# A minibinder at the strands of a Hexamita inflata transmembrane protein

Target, a Hexamita inflata transmembrane protein or one domain of it: MSDFVYSFFDRVLANAALSTTVNLKINFTSDSIQQQLTILQFKQQLQSLCSSVQIIFAQEIQNKNVKMVQTSGNLKTKESFQQFFASFLIENELISAINFTMQPRK

Starting binder, 69 residues: MKEKLKIKKKEVEIKDGKNLTISSLFQIVTKEAKKLMLEDGYSLIKFKLEEDDNGNFKLHFYFFKWEDD

The two are predicted to dock like this:
């Protein structure tokens, strides 16, 4: 069940099913501009920005039915690699919140 | 070869630690990690939660970035 988070980005890029709540809240920050996105908008943004996501560091902590997972790593964009941070809140094995933040471009 | 690795440590005290939940921890960790990435280009490696004998909590954050030479 928690491995959905570790494969989450690959599943997004492949248009595979995702285990999210109906009221999923997504904060997306790119080029220092923060947006609230629907899951469909997030899929479209990620698919347009990159071809792959590599998680380098991940850590999870859980109490009862609530888990958080934090990840950091690199996105392979059309012309380069770009660092990111993503954190997930998971409630009853469904993702209920995502923060996705890309390092500002140099 | 990545030879200019820079590590940053940061400590945050948790006010009202008796009411700490995974959800509130998520908010705190997300806030700190996002701030460091956007402001200083640091990526989060991990955090550690420390409880003292009085039930007060501290978060120890570890960040990295690659420094160009």
């Amino acid at each position: 069940m928690s491995d959905f988070v570790y494969s989450f980005f690959d599943r997004v890029l492949a248009n595979a099913a995702l285990s999210t709540t109906v009221n999923l809240k997504i904060n997306f920050t790119s080029d220092s501009i923060q947006q609230q996105l629907t899951i469909l908008q997030f899929k479209q943004q990620l698919q347009s920005l990159c071809s792959s996501v590599q998680i380098i560091f991940a850590q999870e902590i859980q109490n009862k039915n609530v888990k958080m997972v934090q990840t950091s790593g690199n996105l392979k964009t059309k012309e380069s690699f770009q660092q990111f941070f993503a954190s997930f809140l998971i409630e009853n094995e469904l993702i209920s919140a995502i923060n996705f933040t890309m390092q500002p471009r140099k | 070869m990545k030879e200019k690795l820079k590590i940053k440590k940061k400590e945050v005290e948790i006010k009202d630690g008796k009411n700490l939940t995974i959800s509130s921890l998520f908010q705190i960790v997300t806030k700190e990690a996002k701030k460091l990435m956007l402001e200083d280009g640091y990526s989060l490696i991990k955090f550690k939660l420390e409880e003292d004998d009085n039930g007060n909590f501290k978060l120890h954050f570890y960040f990295f970035k690659w420094e160009d030479d």

The site lay mainly on target strands, where hydrophobic F57, I61, M68, F85 and L89 mixed with polar T29, Q59, Q83, S87 and T101. The binder met it chiefly with its first helix and second strand. All structures and binding outcomes here are computational predictions, not measured values. Each trial altered the template, the best design up to that point, and numbered positions are the binder's.

## The helix and the second strand

Trial 1 changed K to H at position 34 and F to L at position 47. K34 had hydrogen-bonded to target T29 and Q34, while F47 had packed against target Q59 and M68. The model suggested that the pair left affinity far lower than before. No reliable pose emerged, perhaps because both replacements had less reach.

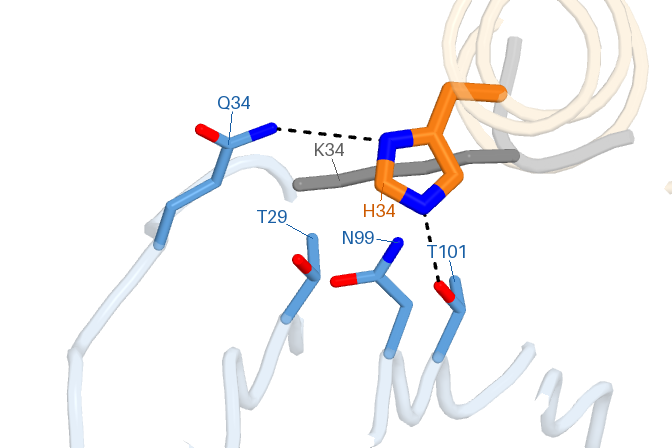
K to H at position 34 near target T29, Q34 and T101, with the old side chain gray, the new one orange and target residues blue. Each close-up shows one of several predicted models, with close polar atoms joined by dashes; only those that persist from model to model count as bonds in the text.

Trial 2 changed M to Q at position 37 and S to T at position 43. M37 had lain across target Q83, F84, F85 and T101, and S43 had hydrogen-bonded to Q83. Our model suggested that these substitutions greatly hindered recognition. T43 kept its bond, and Q37 bonded to the backbone of target Q83 but left F84. Binder K34 also lost its bond to target T29. A polar amide may have suited this partly aromatic patch poorly.

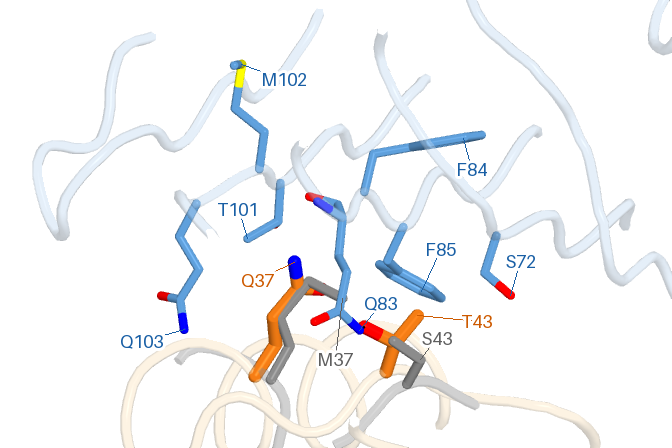
M to Q at position 37 and S to T at position 43, near target Q83, F84 and F85.

Trial 3 changed L to K at position 44, which had packed on target Q70 and F85, and F to V at position 47, beside target Q59 and M68. Carrying both, the binder was predicted to be severely impaired in binding. The pose moved: K44 only grazed target Q59, V47 met I61, and the strand's backbone bonds to target S72 and Q59 disappeared. The original side chains probably helped seat the strand.

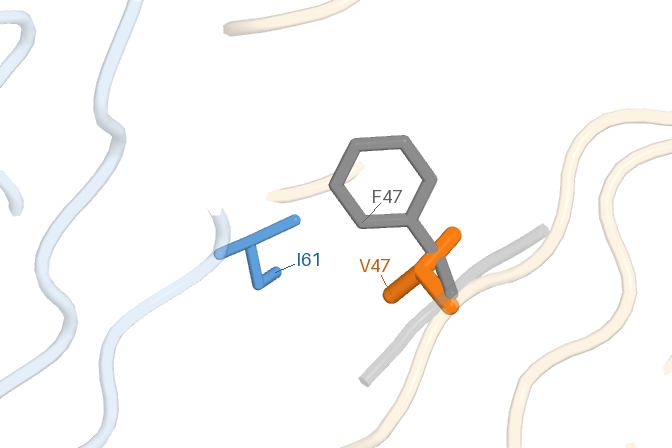
F to V at position 47 near target I61, with the old binder overlaid on the new pose.

Trial 4 changed T to I at position 30 and K to L at position 46. T30 had hydrogen-bonded to target S87, whereas K46 had only brushed Q59 and Q70. Predicted affinity after these substitutions: sharply reduced. The model could not place the binder with confidence. Isoleucine lacks the hydroxyl of threonine, which may have left target S87 without a partner.

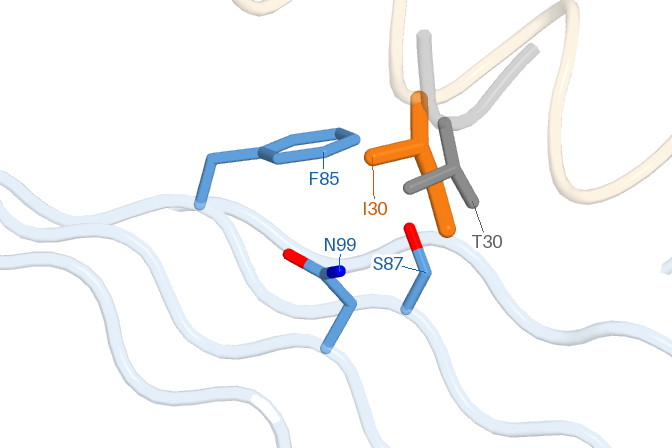
T to I at position 30 near target F85, S87 and N99.

Trial 5 evaluated S to E at position 23, I to A at position 45 and F to H at position 47. S23 had skimmed target V66 and L89, I45 had rested on F57, and F47 on Q59 and M68. This binder was expected to bind more weakly than the template. In a shifted pose, H47 bonded to target Q70 and S72, A45 scarcely reached I56, and E23 had no steady partner. The new bonds apparently did not repay the lost packing and the broken link between binder T30 and target S87.

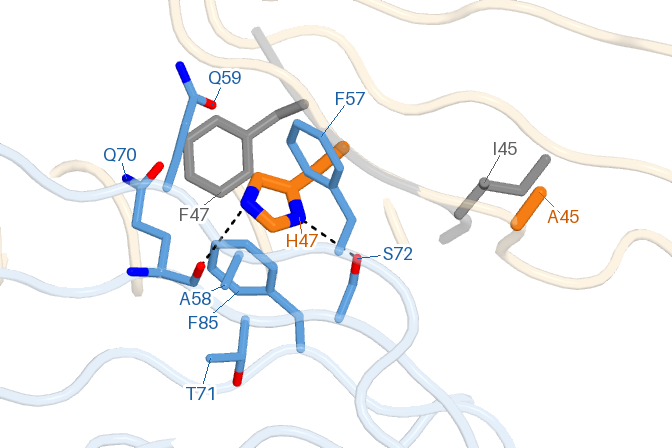
F to H at position 47 and I to A at position 45 near target F57, Q70 and S72, with the old binder overlaid on the new pose.

## The helix's far end and its neighbors

Trial 6 changed A to I at position 33, L to Q at position 38 and F to S at position 64. A33 had touched target F85, L38 had covered T29, T101 and P104, and F64 had leaned on F57. The model suggested that affinity fell far below the template's. I33 still met target F85 in a displaced pose, but Q38 held no steady contact and S64 left F57. Lost hydrophobic cover or crowding at position 33 could have been responsible.

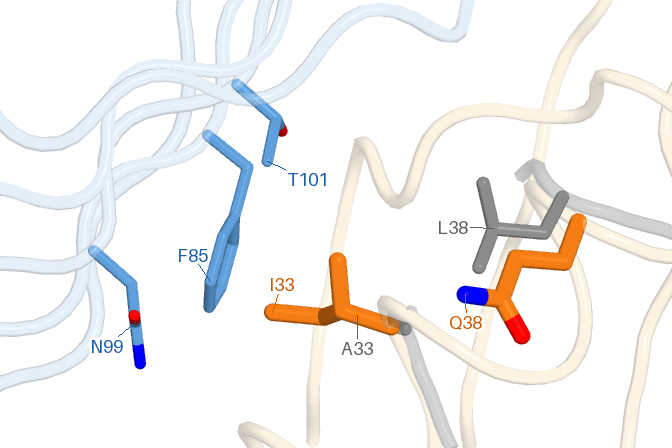
L to Q at position 38 and A to I at position 33 near target F85 and T101, with the old binder overlaid on the new pose.

Trial 7 changed L to M at position 38, over target T29 and T101, and K to E at position 46, lightly touching target Q59 and Q70. Our model suggested that recognition was badly hindered, and it gave no dependable pose. The earlier contacts did not explain so large a loss, although one substitution reversed a charge.

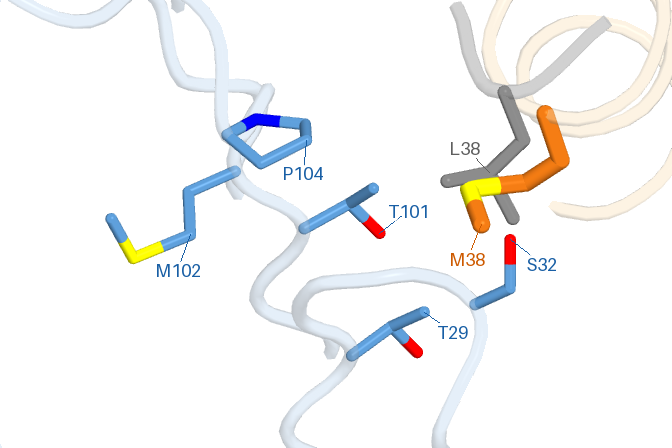
L to M at position 38 near target T29, T101 and P104.

Trial 8 changed M to L at position 37, K to R at position 46 and W to F at position 66. M37 had covered the target's F85 patch, K46 had brushed Q59 and Q70, and W66 had lacked a steady contact. Carrying all three, the binder was predicted to be improved in binding, and it became the template. L37 kept most of the methionine's contacts, R46 packed against target Q59, and F66 grazed R105. Binder F47 also reached target I61, and binder D68 formed a salt bridge with target R105. Leucine may have covered the patch with less flexibility, but no single substitution could be credited.

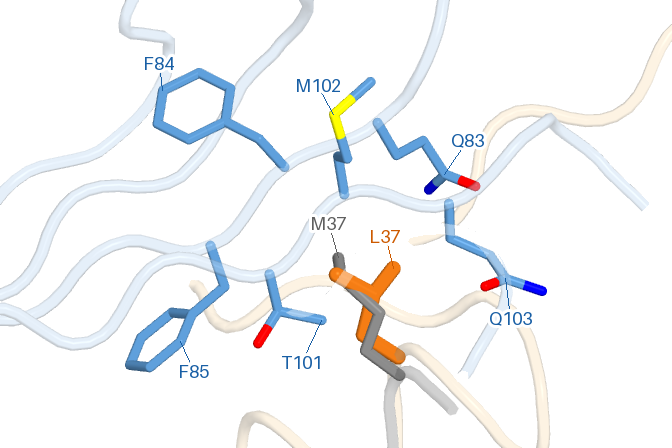
M to L at position 37 near target Q83, F84, F85 and T101.

Trial 9 changed E to L at position 3, E to R at position 39 and S to D at position 43. E3 had formed a salt bridge with target R105, E39 had no steady partner, and S43 had bonded to target Q83. Modelled affinity after these substitutions: greatly reduced. No trustworthy complex resulted. Leucine could not keep the salt bridge, and a charge beside target Q83 may have added a cost.

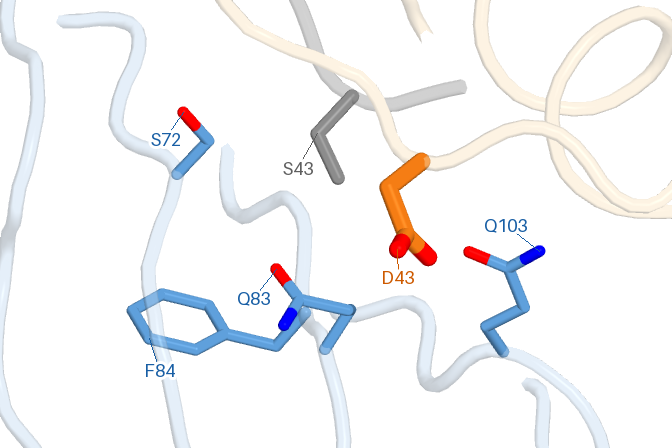
S to D at position 43 near target S72, Q83 and Q103.

## Contacts around target M68 and T101

Trial 10 evaluated L to Y at position 25, F to E at position 47 and F to M at position 66. L25 and F47 had both packed on target M68, and F66 had grazed R105. This binder was predicted to bind far more weakly than the template, with no settled pose. Burying a carboxylate beside target I61 and M68 would probably be costly, and tyrosine may have crowded the site.

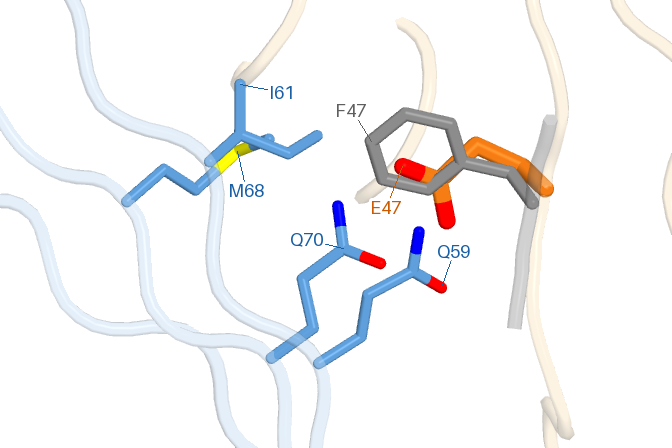
F to E at position 47 near target Q59, I61 and M68.

Trial 11 changed F to W at position 26 and K to Q at position 34. F26 had sat among target M68, S87, F88, L89 and A97, and K34 had bonded to target T29 and Q34. The model suggested that affinity stayed about where it was, so the template was kept. W26 retained that packing and added hydrogen bonds to target S87 and the F88 backbone, while binder Q34 bonded to target T29 and T101. Losses elsewhere, including binder D68's salt bridge, may have offset these additions.

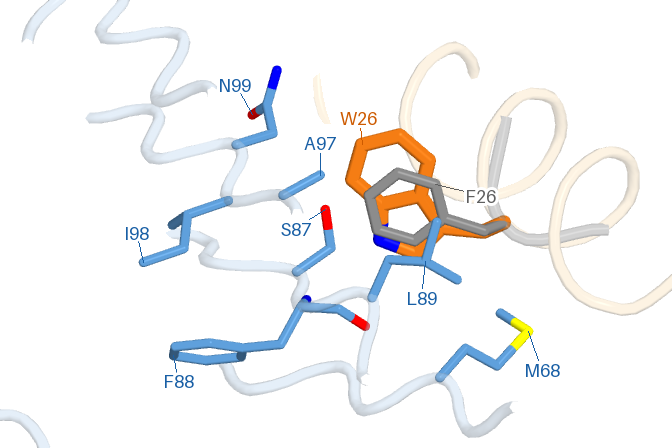
F to W at position 26 near target M68, S87, F88 and L89.

Trial 12 changed E to D at position 3, K to I at position 34 and L to N at position 38. E3 had paired with target R105, while K34 and L38 had both contacted T29 and T101. Our model suggested that the set strongly hindered recognition. D3 kept the salt bridge, but I34 packed on target T101 without hydrogen bonds and N38 made only glancing contacts. This region seemed to prefer a polar residue at position 34 and a hydrophobic one at 38.

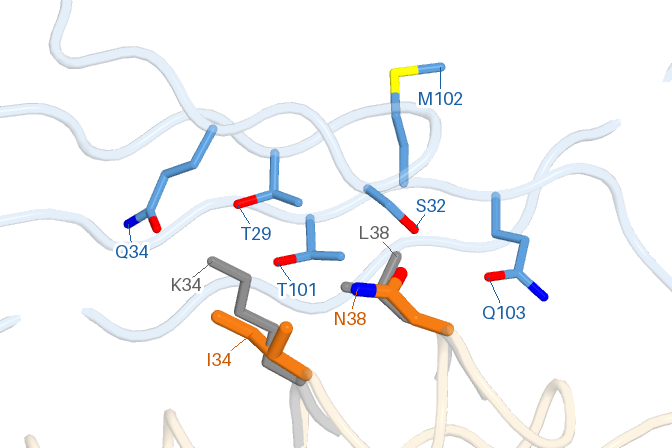
L to N at position 38 and K to I at position 34, near target T29, Q34 and T101.

Trial 13 changed D to E at position 40, L to Y at position 44 and F to N at position 47. D40 had no steady contact, L44 had packed on target Q70 and F85, and F47 had spanned Q59, I61, M68 and Q70. Carrying these, the binder was expected to be heavily impaired in binding. Its placement was uncertain. Asparagine probably could not replace the ring's broad surface, and tyrosine may have fitted the leucine's space poorly.

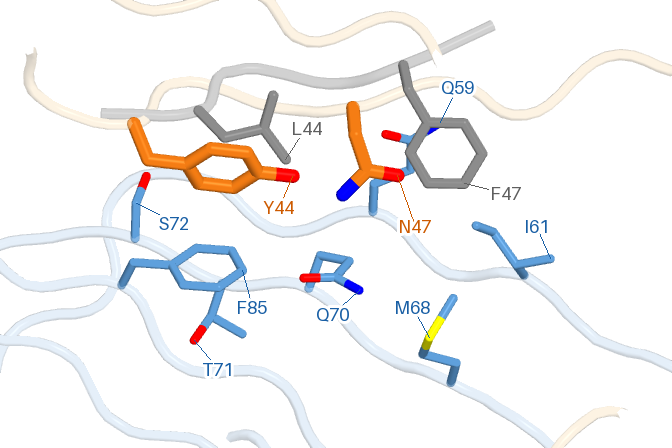
L to Y at position 44 and F to N at position 47, near target M68, Q70 and F85.

## The helix's near end and the strand alongside

Trial 14 changed I to T at position 22, R to T at position 46 and F to K at position 66. I22 had nestled against target I61 to N63 and V66 to M68, R46 against Q59, and F66 lightly against R105. Computed affinity after these substitutions: much reduced. No convincing pose was found. Threonine offered less nonpolar surface at position 22, and lysine may have been repelled by target R105.

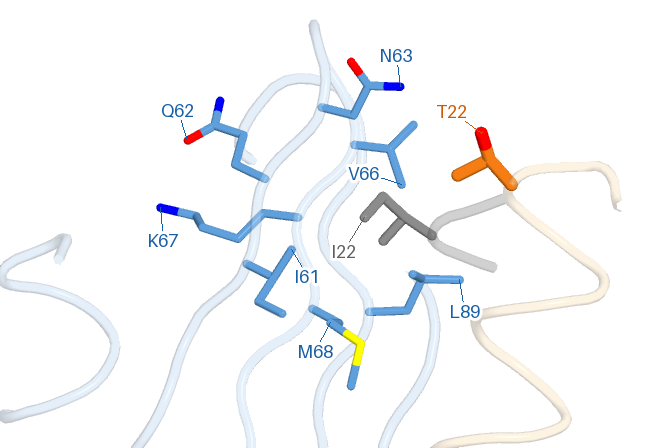
I to T at position 22 near target I61, V66 and M68, with the variant overlaid on the earlier pose.

Trial 15 evaluated I to E at position 22, beside target V66 and M68, and I to V at position 45, on target F57. This binder was predicted to bind much more weakly than the template and lacked a reliable pose. Despite nearby target K67, position 22 seemed to need hydrophobic packing more than a charge, though the shorter valine may also have contributed.

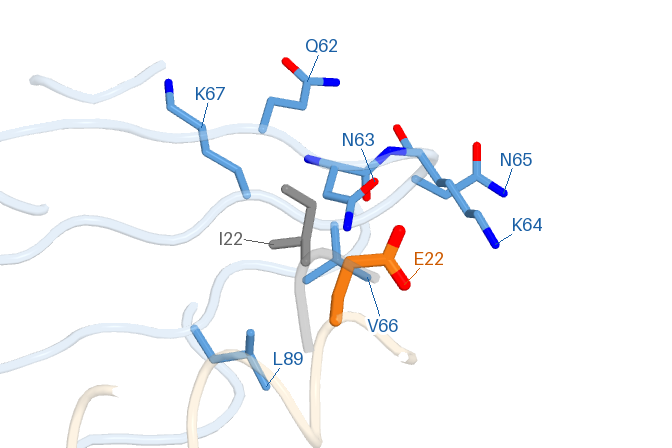
I to E at position 22 near target N63, V66 and K67.

Trial 16 changed R to L at position 46 and F to T at position 47. Both old residues had packed on target Q59, with F47 extending to I61, M68 and Q70. The model suggested that the pair left affinity far lower, with no dependable placement. Threonine was probably too small to span that surface.

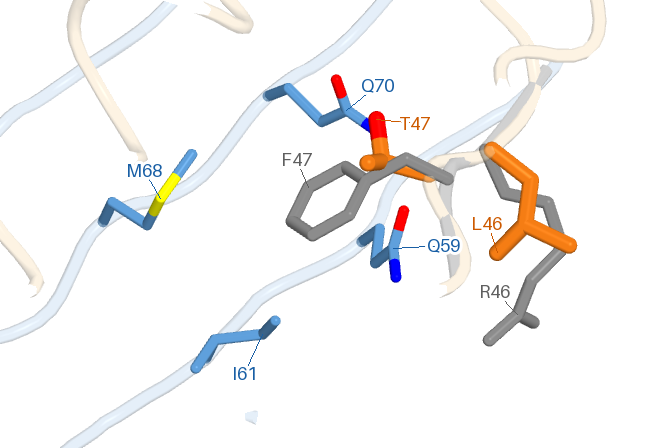
F to T at position 47 and R to L at position 46 near target Q59, I61 and M68, with the variant overlaid on the earlier pose.

Trial 17 changed F to W at position 26 and K to N at position 34. F26 had packed between target M68 and L89, and K34 had bonded to target T29 and Q34. Our model suggested that these substitutions enhanced recognition, and the variant became the template. W26 kept the packing and bonded to the target F88 backbone, while N34 bonded to target N99 and T101. Only position 34 differed from trial 11, so asparagine was favored over glutamine in this setting, perhaps because its shorter amide better matched those partners. The tryptophan's own contribution remained unknown.

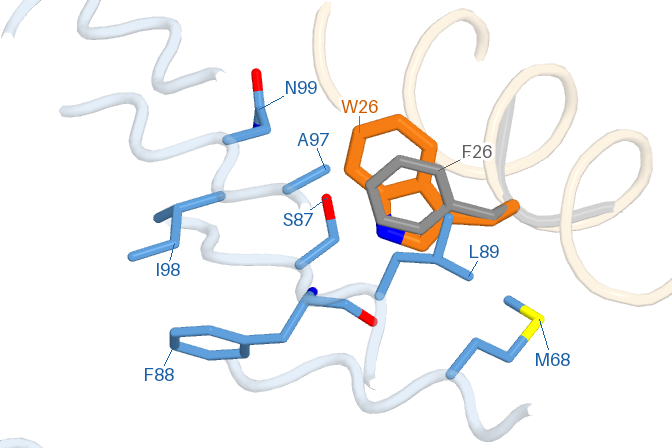
F to W at position 26 near target M68, F88, L89 and A97.

Trial 18 changed S to E at position 23, which had skimmed target L89, and F to H at position 47, which had covered target Q59, I61, M68 and Q70. Carrying both, the binder was predicted to be greatly impaired in binding, and its pose was unresolved. As in trial 5, a smaller, more polar ring may have been a poor stand-in, but its effect could not be separated from the glutamate's.

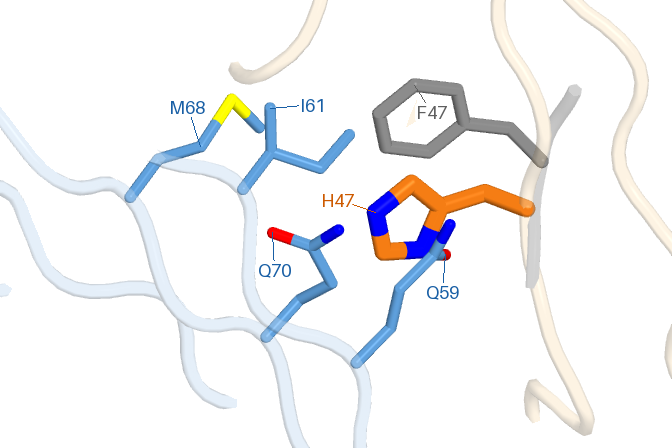
F to H at position 47 near target Q59, I61 and M68, with the variant overlaid on the earlier pose.

Trial 19 changed I to G at position 22, L to E at position 44 and I to R at position 45. I22 had packed on target V66 and M68, L44 on Q70 and F85, and I45 on F57. Predicted affinity after these substitutions: steeply reduced. No credible pose remained. Glycine removed a side chain and may have loosened the helix, while the charged residues probably suited their aromatic neighbors less well.

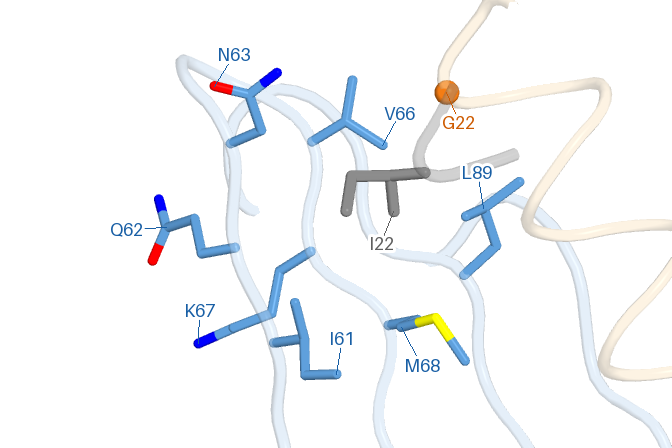
I to G at position 22 near target V66, K67 and M68, with the variant overlaid on the earlier pose.

## What the predictions favored

The best design was that of trial 17, which had a confidently modelled interface and was predicted to bind better than the start. It carried L37, R46 and F66 from trial 8, together with W26 and N34.

Final binder: MKEKLKIKKKEVEIKDGKNLTISSLWQIVTKEANKLLLEDGYSLIRFKLEEDDNGNFKLHFYFFKFEDD

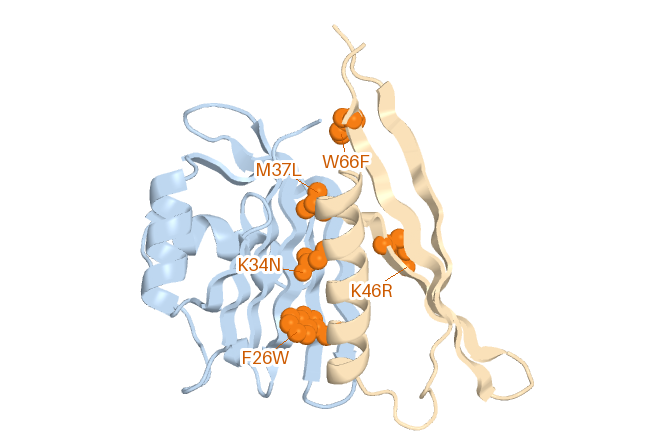
The whole final complex, with the target pale blue, the binder pale orange and side chains that differ from the start as orange spheres.

Because substitutions always came in groups, most preferences were inferences. The predictions favored hydrophobic binder residues over the target's strands: I22 and an aromatic ring at position 26 around target M68, L37 and L44 on target F85, L38 on target T101, and I45 and F64 on target F57. Binder F47 appeared especially hard to replace, since every variant without it was predicted to bind more weakly.

Among polar contacts, the predictions favored binder T30 at target S87, a short amide at position 34 toward target N99 and T101, binder S43 at target Q83, and an acid at position 3 near target R105. They argued against shrinking the hydrophobic anchors, making them polar or charged, or gaining new hydrogen bonds at the expense of their packing and the strand's backbone bonds to target Q59 and S72.